The target is a helix-turn-helix domain protein from Spirochaetota.

Target sequence: MNRIVHEQSRLKILVHLSAAEAVSFPELKEALGMTAGNLSIQLKTLEENGYIESEKSFVDNKPRTNLRITEAGRDALVEYLEEMEALLASLKKGNGGRS

Starting antibody Fv, numbered sequentially along each chain: VH: EVQLVQSGAEVKKPGASVKVSCKASGYTSTFYKIYWVRQAPGQGLEWIGEIIVISGRTNFNEKFKSRATLTVDTSTSTAYLELSSLRSEDTAVYYCARGAYFAYWGQGTLVTVSS VL: DIQMTQSPSSLSASVGDRVTITCKASQNVYKHVAWFQQKPGKAPKGLIYSASKLQSGVPSRFSGSGSGTDFTLTISSLQPEDFATYYCQQYLSSPRTFGQGTKVEIK

The predicted pose of the binder on its target:
């Protein structure tokens, strides 16, 4: 199990970004109900693993940082989903005689 | 446990097309991504492309993008690679692979293109 | 494209020897490297993913290490069944690229 992806906040970040093209920091913070400090820490961890990237842009001549999931991040999320399905299937087979 | 069983060897003439199948078993009919890789005789491994089952999205090695088509039939748990406009340099063993980081590989399908 | 350069291209070793194969990426791939074993006439078999994590069912004599650009596959005590060609592969981004392979021959 990928520990970086399995952590609750980082998993939520990756899932949210996988559904969107790019999301600003304030938008992501609001969507996930996180503090700015915690979100910043989790984004740094994801970026250090190559799972997200930041992109600077300008809206009305003001700087804006947008976040997007990378190809590696999408792959890691897919792998996580496959492992979870395999774990669930294993649990159901092992418990088949229990009830 | 995932097993990938590929279709049999093919002999084609230049300009023809080939369609290789890859049937998955071992999971409850759900798989998320299929990779395709080929190996020319005596050569190394070359990634062709991949398909993400849930979305149908594909990524290709640019070398093959104009000639390759990837599809999946979820009702039969079967993935397909179709390669058109075959040339002699397309002679290779074609593999499908599944699981994160290419964990499971099919047995390979030899495609021979003779001029 | 990210190049993966393996060395050596081939080696000969005795049963019980420690074997080390290296792979260098042309740019930072973090830990997104896998290693494969291929025997003549057979499909490749996954050994290592995420640079250092063992695939299920792979003997513990196999290990991987590295991050960034430099990666190593180690076989701690070579066995007769380890005769094969070994490939590294980066999966950070498309196109996925493989090293050229390292042929391990048993004396």
């Amino acid at each position: 199990m990928n520990r970086i992806v399995h952590e609750q906040s980082r998993l939520k970040i990756l899932v949210h970004l996988s559904a969107a093209e790019a999301v600003s920091f304030p938008e992501l913070k609001e969507a996930l109900g996180m503090t700015a400090g915690n979100l910043s820490i989790q984004l740094k961890t994801l970026e250090e693993n190559g799972y997200i990237e930041s992109e600077k842009s300008f809206v009305d001549n003001k700087p804006r940082t947008n976040l997007r999931i990378t190809e590696a991040g999408r792959d890691a999320l897919v792998e996580y989903l496959e492992e979870m399905e395999a774990l669930l299937a294993s649990l159901k087979k092992g418990n088949g005689g229990r009830s | 446990e995932v097993q990938l069983v590929q279709s049999g060897a093919e002999v084609k003439k230049p300009g023809a097309s080939v369609k290789v199948s890859c049937k998955a078993s071992g999971y409850t009919s759900t798989f998320y991504k299929i990779y395709w890789v080929r190996q020319a005789p005596g050569q190394g491994l070359e990634w062709i492309g991949e398909i993400i089952v849930i979305s149908g999205r594909t990524n290709f090695n640019e070398k093959f993008k104009s000639r390759a088509t990837l599809t999946v039939d979820t009702s039969t748990s079967t993935a397909y690679l179709e390669l058109s406009s075959l040339r002699s340099e397309d002679t290779a063993v074609y593999y499908c692979a599944r699981g994160a980081y290419f964990a499971y590989w099919g047995q390979g399908t030899l495609v021979t293109v003779s001029s | 494209d990210i190049q993966m350069t393996q060395s050596p291209s081939s080696l000969s070793a005795s049963v019980g020897d420690r074997v080390t194969i290296t792979c260098k990426a042309s740019q930072n791939v973090y830990k997104h490297v896998a290693w494969f074993q291929q025997k003549p006439g057979k499909a490749p078999k996954g050994l290592i993913y995420s640079a250092s994590k063992l695939q299920s069912g792979v003997p513990s004599r196999f290990s991987g290490s590295g991050s960034g650009t430099d990666f190593t596959l180690t076989i701690s005590s070579l066995q007769p069944e380890d005769f094969a060609t070994y490939y590294c592969q980066q999966y950070l981004s498309s196109p996925r690229t493989f090293g050229q392979g390292t042929k391990v021959e048993i004396k």

All structures and binding outcomes here were computed, not measured.

## Trial 1: light 96

Light Arg96→Tyr came out far behind in the prediction. This CDR-L3 arginine had formed salt bridges with target Glu71 and Asp75, which neutral tyrosine cannot do, and the variant had no reliable pose. The starting design remained the template, the best design so far and the basis for the next trial.

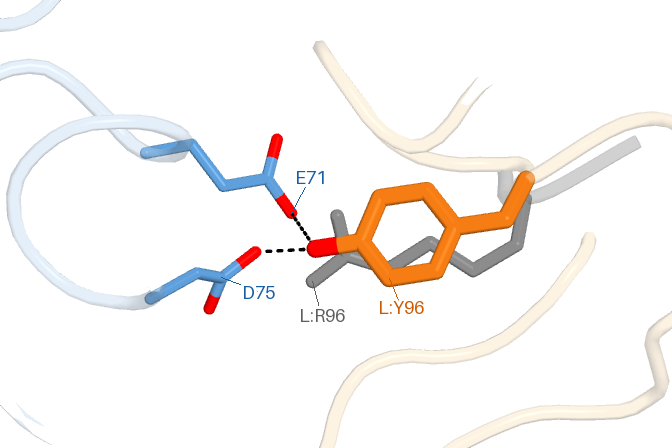
Light Arg96→Tyr near target Glu71 and Asp75, with the old side chain gray, the new one orange and target residues blue. Only one of the repeated predictions is pictured each time, with dashes for its possible hydrogen bonds; the discussion ignores those that don't recur across predictions.

## Trial 2: light 93

Light Ser93→Asn came out ahead in the prediction and entered the template. Both CDR-L3 side chains only grazed target Glu71, so the contacts did not explain the gain.

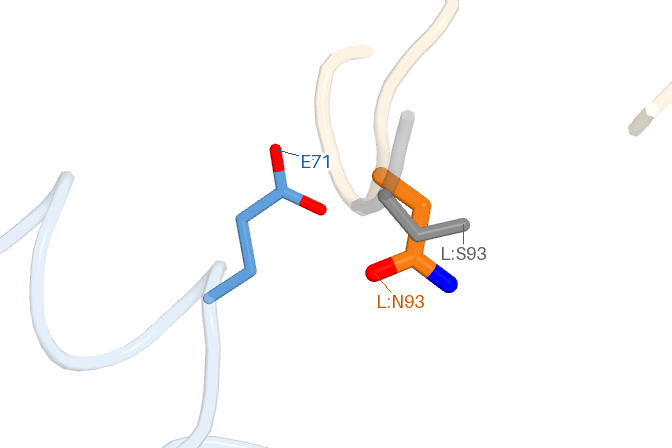
Light Ser93→Asn beside target Glu71.

## Trial 3: light 30

With light Tyr30→Thr, the prediction fell far behind. The CDR-L1 tyrosine had lain against target Glu48, Asn49 and Gly50, where a helix runs into a loop. Threonine was probably too short to cover that surface, and no dependable pose emerged. Tyrosine stayed.

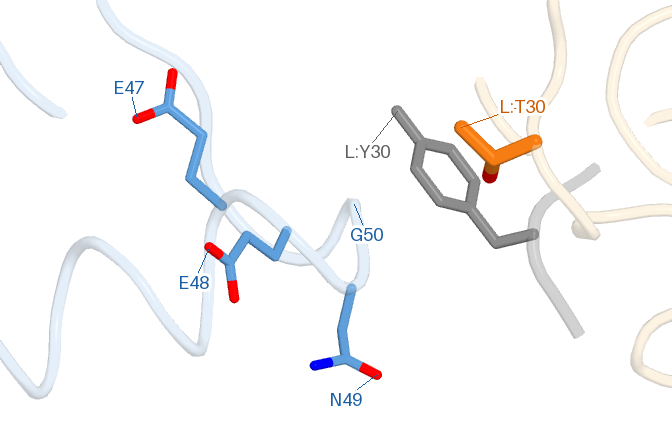
Light Tyr30→Thr with target Glu47, Glu48, Asn49 and Gly50.

## Trial 4: heavy 31 and 52, light 91

Heavy Phe31→Met, heavy Ile52→Val and light Tyr91→Trp together came out far behind in the prediction and were dropped. Phe31 had packed against target Leu81 and Glu85, and Tyr91 had brushed target Asp75; neither replacement held a steady contact. The pose shifted, bringing heavy Val52 against target Glu82 and breaking hydrogen bonds to target Glu79 and Glu85. No single substitution could be blamed.

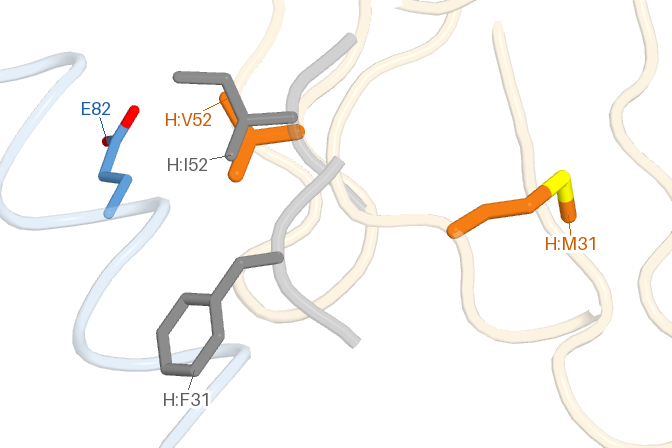
Heavy Phe31→Met and Ile52→Val with target Glu82, the old binder overlaid on the new pose.

## Trial 5: heavy 33, 57 and 100

Heavy Lys33→Glu, Arg57→Tyr and Ala100→Ser moved ahead in the prediction, and all three joined the template. In CDR-H2, Tyr57 packed against target Arg74, replacing a positive charge that had probably repelled it. In CDR-H1, Glu33 gained packing on target Val78 but traded a salt bridge with target Asp75 for a like-charge approach. In CDR-H3, Ser100 rested against target Glu79, where alanine had made a backbone hydrogen bond, and neighboring Tyr101 gained a hydrogen bond to that glutamate. The credit belonged to the set.

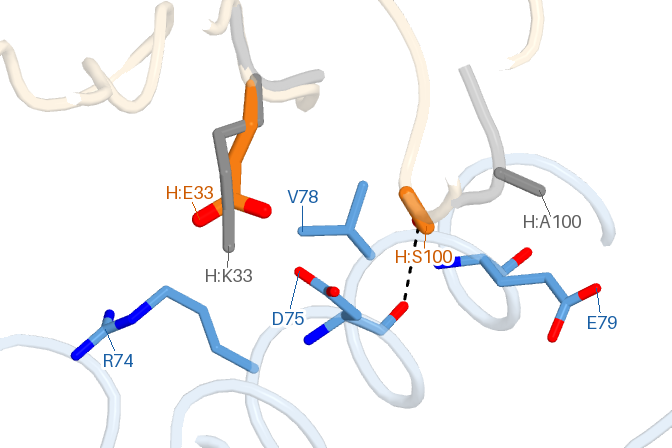
Heavy Lys33→Glu and Ala100→Ser with target Arg74, Asp75, Val78 and Glu79, the old binder overlaid on the new pose.

## Trial 6: light 52

Light Ser52→Asp finished about level in the prediction and was not kept. Neither residue at this CDR-L2 position touched the target consistently, which probably explained why the added charge mattered little.

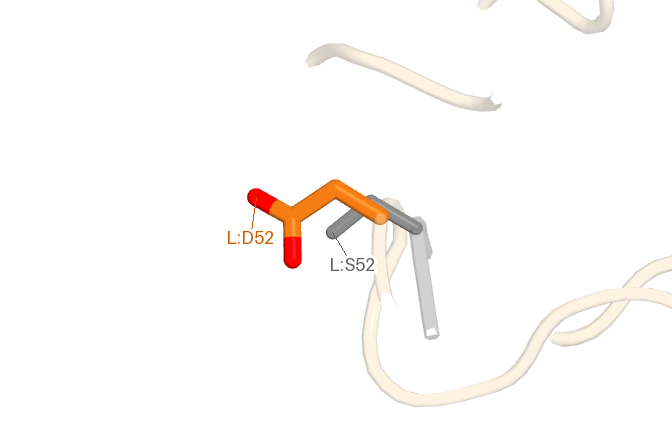
Light Ser52→Asp, with no target residue close enough to draw.

## Trial 7: heavy 100

Reversing an earlier substitution, heavy Ser100→Ala came out far behind in the prediction. Serine had sat against target Glu79, and without its hydroxyl the model found no convincing pose. Alanine had been tolerated in the starting design, so the need for serine apparently depended on the other substitutions. Serine was retained.

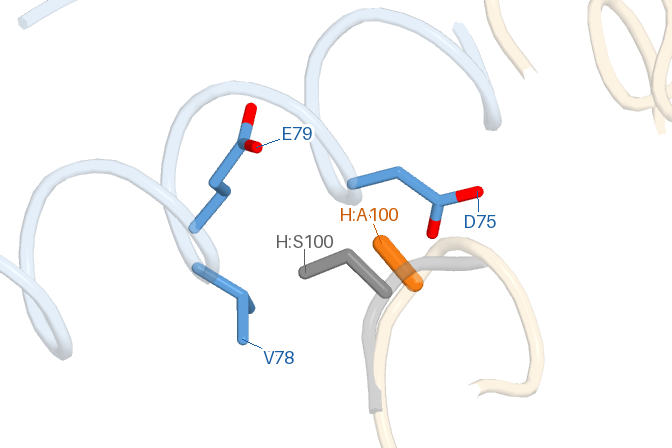
Heavy Ser100→Ala with target Asp75, Val78 and Glu79, the variant overlaid on the earlier pose.

## Trial 8: heavy 33, 52 and 57

The prediction was about even for heavy Glu33→Asn, Ile52→Asp and Tyr57→His, leaving the template unchanged. Asn33 removed the like charge near target Asp75 but only grazed Val78, and Asp52 had no steady contact. His57 kept a ring against target Arg74 and added a hydrogen bond to it. Gains and losses may have cancelled.

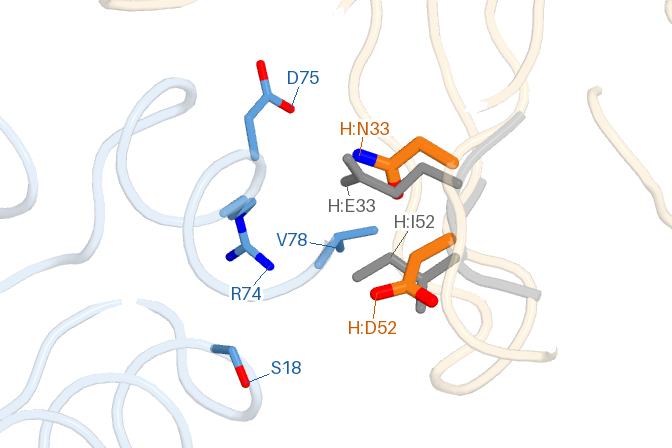
Heavy Glu33→Asn and Ile52→Asp with target Ser18, Arg74, Asp75 and Val78.

## Trial 9: heavy 29, 31 and 101

Combining heavy Ser29→Gln, Phe31→Leu and Tyr101→Trp put the design far behind in the prediction, and none was kept. Gln29 lost serine's hydrogen bond to target Glu85, and Leu31 lost the packing on target Leu81. Trp101 still lay against target Asp75 and Glu79 but, lacking tyrosine's hydroxyl, no longer hydrogen-bonded to Glu79. New contacts from heavy Tyr32 evidently did not compensate.

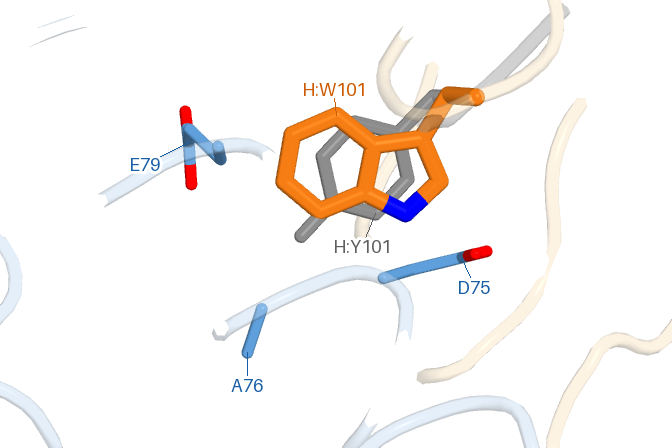
Heavy Tyr101→Trp with target Asp75, Ala76 and Glu79.

## Trial 10: heavy 27 and 57, light 49

Heavy Tyr27→Trp, heavy Tyr57→Glu and light Tyr49→Lys came out behind in the prediction and were discarded. Lys49, in the framework, gained a salt bridge with target Glu79. However, Trp27 lost the hydrogen bond to target Glu82, and Glu57 gave up the packing on target Arg74, merely brushing target Glu21. An opposite charge nearby did not guarantee a salt bridge.

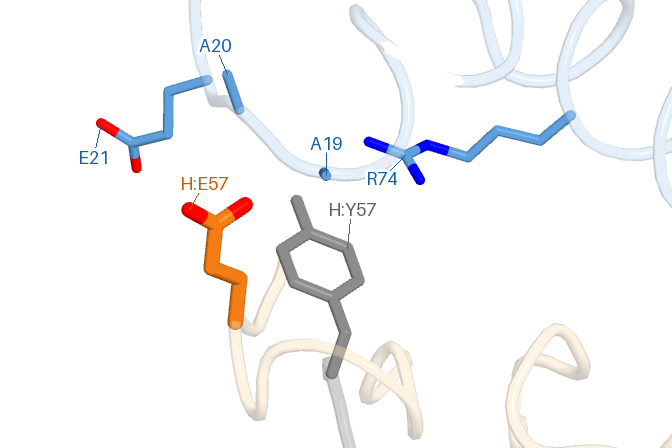
Heavy Tyr57→Glu with target Ala19, Ala20, Glu21 and Arg74.

## Trial 11: light 96

Light Arg96→Asn landed far behind in the prediction. The salt bridges to target Glu71 and Asp75 gave way to an uncertain pose. Since neither an aromatic ring nor a small amide could stand in, arginine's charge and reach probably both mattered, and it stayed.

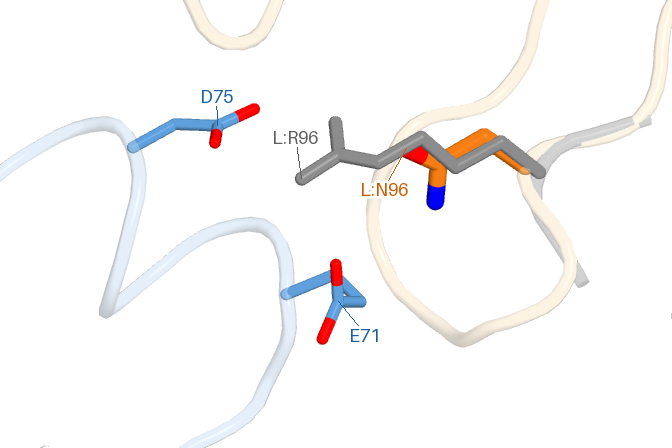
Light Arg96→Asn with target Glu71 and Asp75, the variant overlaid on the earlier pose.

## Trial 12: heavy 31 and 52, light 92

Heavy Phe31→Leu, heavy Ile52→Leu and light Leu92→Met roughly tied with the template in the prediction and were not adopted. Met92 lost packing on target Thr70 but kept the backbone hydrogen bonds to target Glu71 and Ala72, which need no particular side chain. Leu52 touched the target only lightly. Leu31 again lost target Leu81, suggesting that this loss alone had not caused the drop in trial 9.

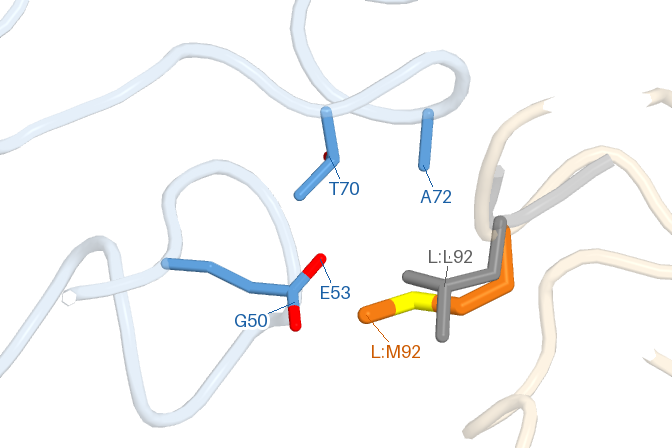
Light Leu92→Met with target Gly50, Glu53, Thr70 and Ala72.

## Trial 13: light 91

The prediction placed light Tyr91→Gly far behind. This CDR-L3 tyrosine had packed against target Ala72 and hydrogen-bonded to it backbone to backbone. With glycine, the binder took a different pose, in which the residue grazed target Glu21. The ring may have both filled space and steadied the loop, and it was kept.

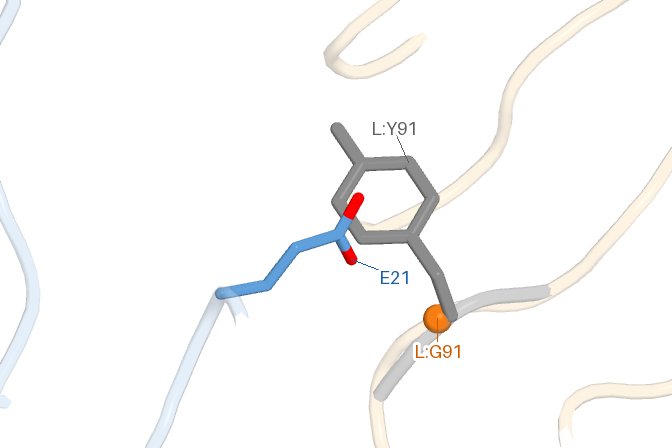
Light Tyr91→Gly with target Glu21, the old binder overlaid on the new pose.

## Trial 14: heavy 50

Heavy Glu50→Thr came out far behind in the prediction and was rejected. The CDR-H2 glutamate had sat near target Glu71, an apparent repulsion, yet removing it changed the pose and left threonine brushing target Ala19. The contacts did not explain this; perhaps the glutamate supported the binder's own loops.

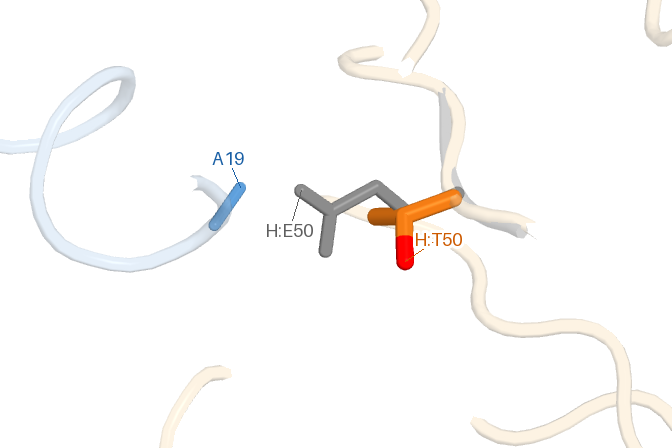
Heavy Glu50→Thr with target Ala19, the old binder overlaid on the new pose.

## Trial 15: light 94

For light Ser94→His, the prediction hardly moved, so serine remained. Both CDR-L3 residues packed against target Glu71, suggesting room for a larger side chain but no reward for it.

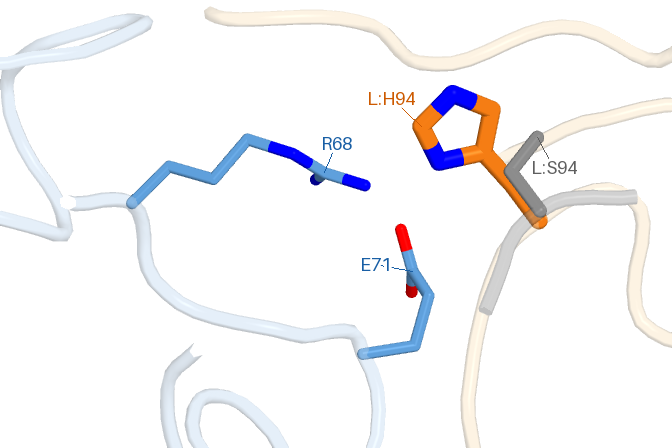
Light Ser94→His with target Arg68 and Glu71.

## Trial 16: heavy 100

Heavy Ser100→Pro fell far behind in the prediction and was set aside. The contact with target Glu79 vanished, and in a different pose proline skimmed target Ala19 and Glu21. Like alanine, proline lacks a hydroxyl, and its rigid ring may also have distorted CDR-H3.

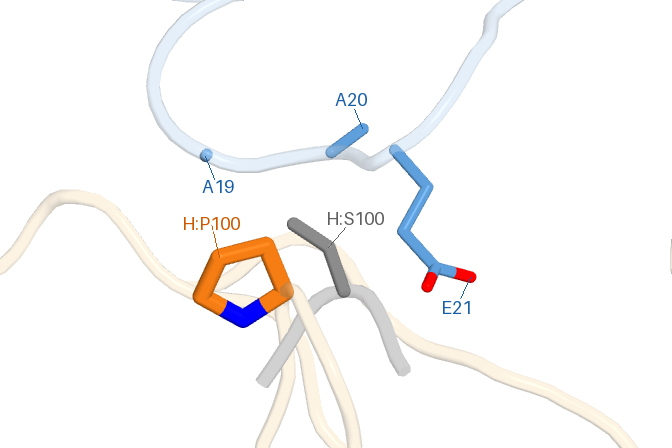
Heavy Ser100→Pro with target Ala19, Ala20 and Glu21, the old binder overlaid on the new pose.

## Trial 17: heavy 55

Heavy Ser55→Leu came out ahead in the prediction and became part of the template. The CDR-H2 serine had made no lasting contact, whereas leucine packed against target Ser18, Arg74 and Val78, probably burying valine and the nonpolar stem of arginine. Heavy Tyr57 also gained a hydrogen bond to target Arg74, while heavy Tyr27 lost its bond to target Glu82.

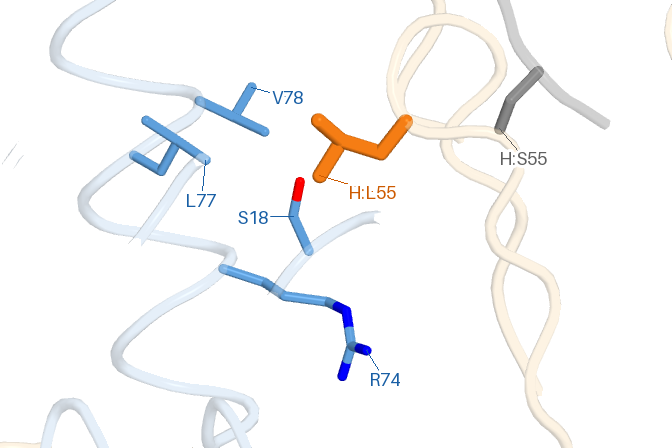
Heavy Ser55→Leu with target Ser18, Arg74, Leu77 and Val78, the old binder overlaid on the new pose.

## What the predictions favor

The best design carried light Ser93→Asn and heavy Lys33→Glu, Ser55→Leu, Arg57→Tyr and Ala100→Ser. It came out far ahead of the start in the prediction, with a confidently modelled interface.

Final sequence: VH: EVQLVQSGAEVKKPGASVKVSCKASGYTSTFYEIYWVRQAPGQGLEWIGEIIVILGYTNFNEKFKSRATLTVDTSTSTAYLELSSLRSEDTAVYYCARGSYFAYWGQGTLVTVSS VL: DIQMTQSPSSLSASVGDRVTITCKASQNVYKHVAWFQQKPGKAPKGLIYSASKLQSGVPSRFSGSGSGTDFTLTISSLQPEDFATYYCQQYLNSPRTFGQGTKVEIK

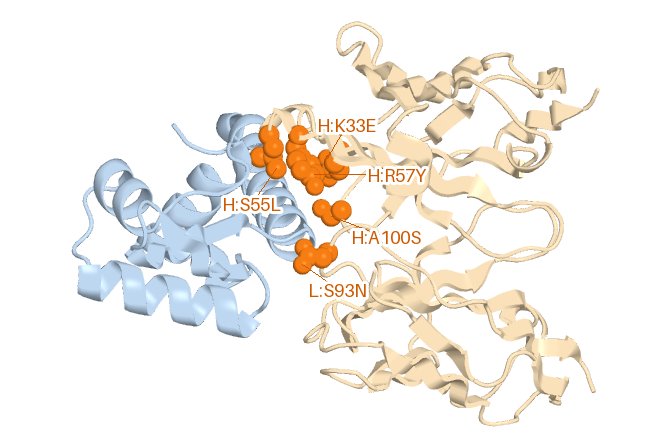
The final complex, with the target pale blue, the binder pale orange and side chains that differ from the start as orange spheres.

The predictions favored a binder that followed the target's acidic helix from Glu71 to Glu85. At its start, they favored arginine at light 96 bridging target Glu71 and Asp75, with light Tyr91 and Leu92 supplying backbone hydrogen bonds. Beside these, light Tyr30 covered target Glu48 to Gly50, and light Asn93 hydrogen-bonded to target Glu53 in the final model.

Around target Arg74 and Val78, the preference was for nonpolar packing from leucine at heavy 55 and, probably, a ring at heavy 57. Farther along, hydroxyl-bearing residues suited the glutamates: heavy Tyr101 bonded to target Glu79, heavy Ser100 to Glu82 and heavy Thr30 to Glu85.

The predictions argued against neutralizing light Arg96, shrinking light Tyr30 or Tyr91, and putting alanine or proline at heavy 100 in this background. They also warned against judging by charge alone: heavy Glu50 looked unfavorable beside target Glu71, yet replacing it with threonine cost the modelled pose.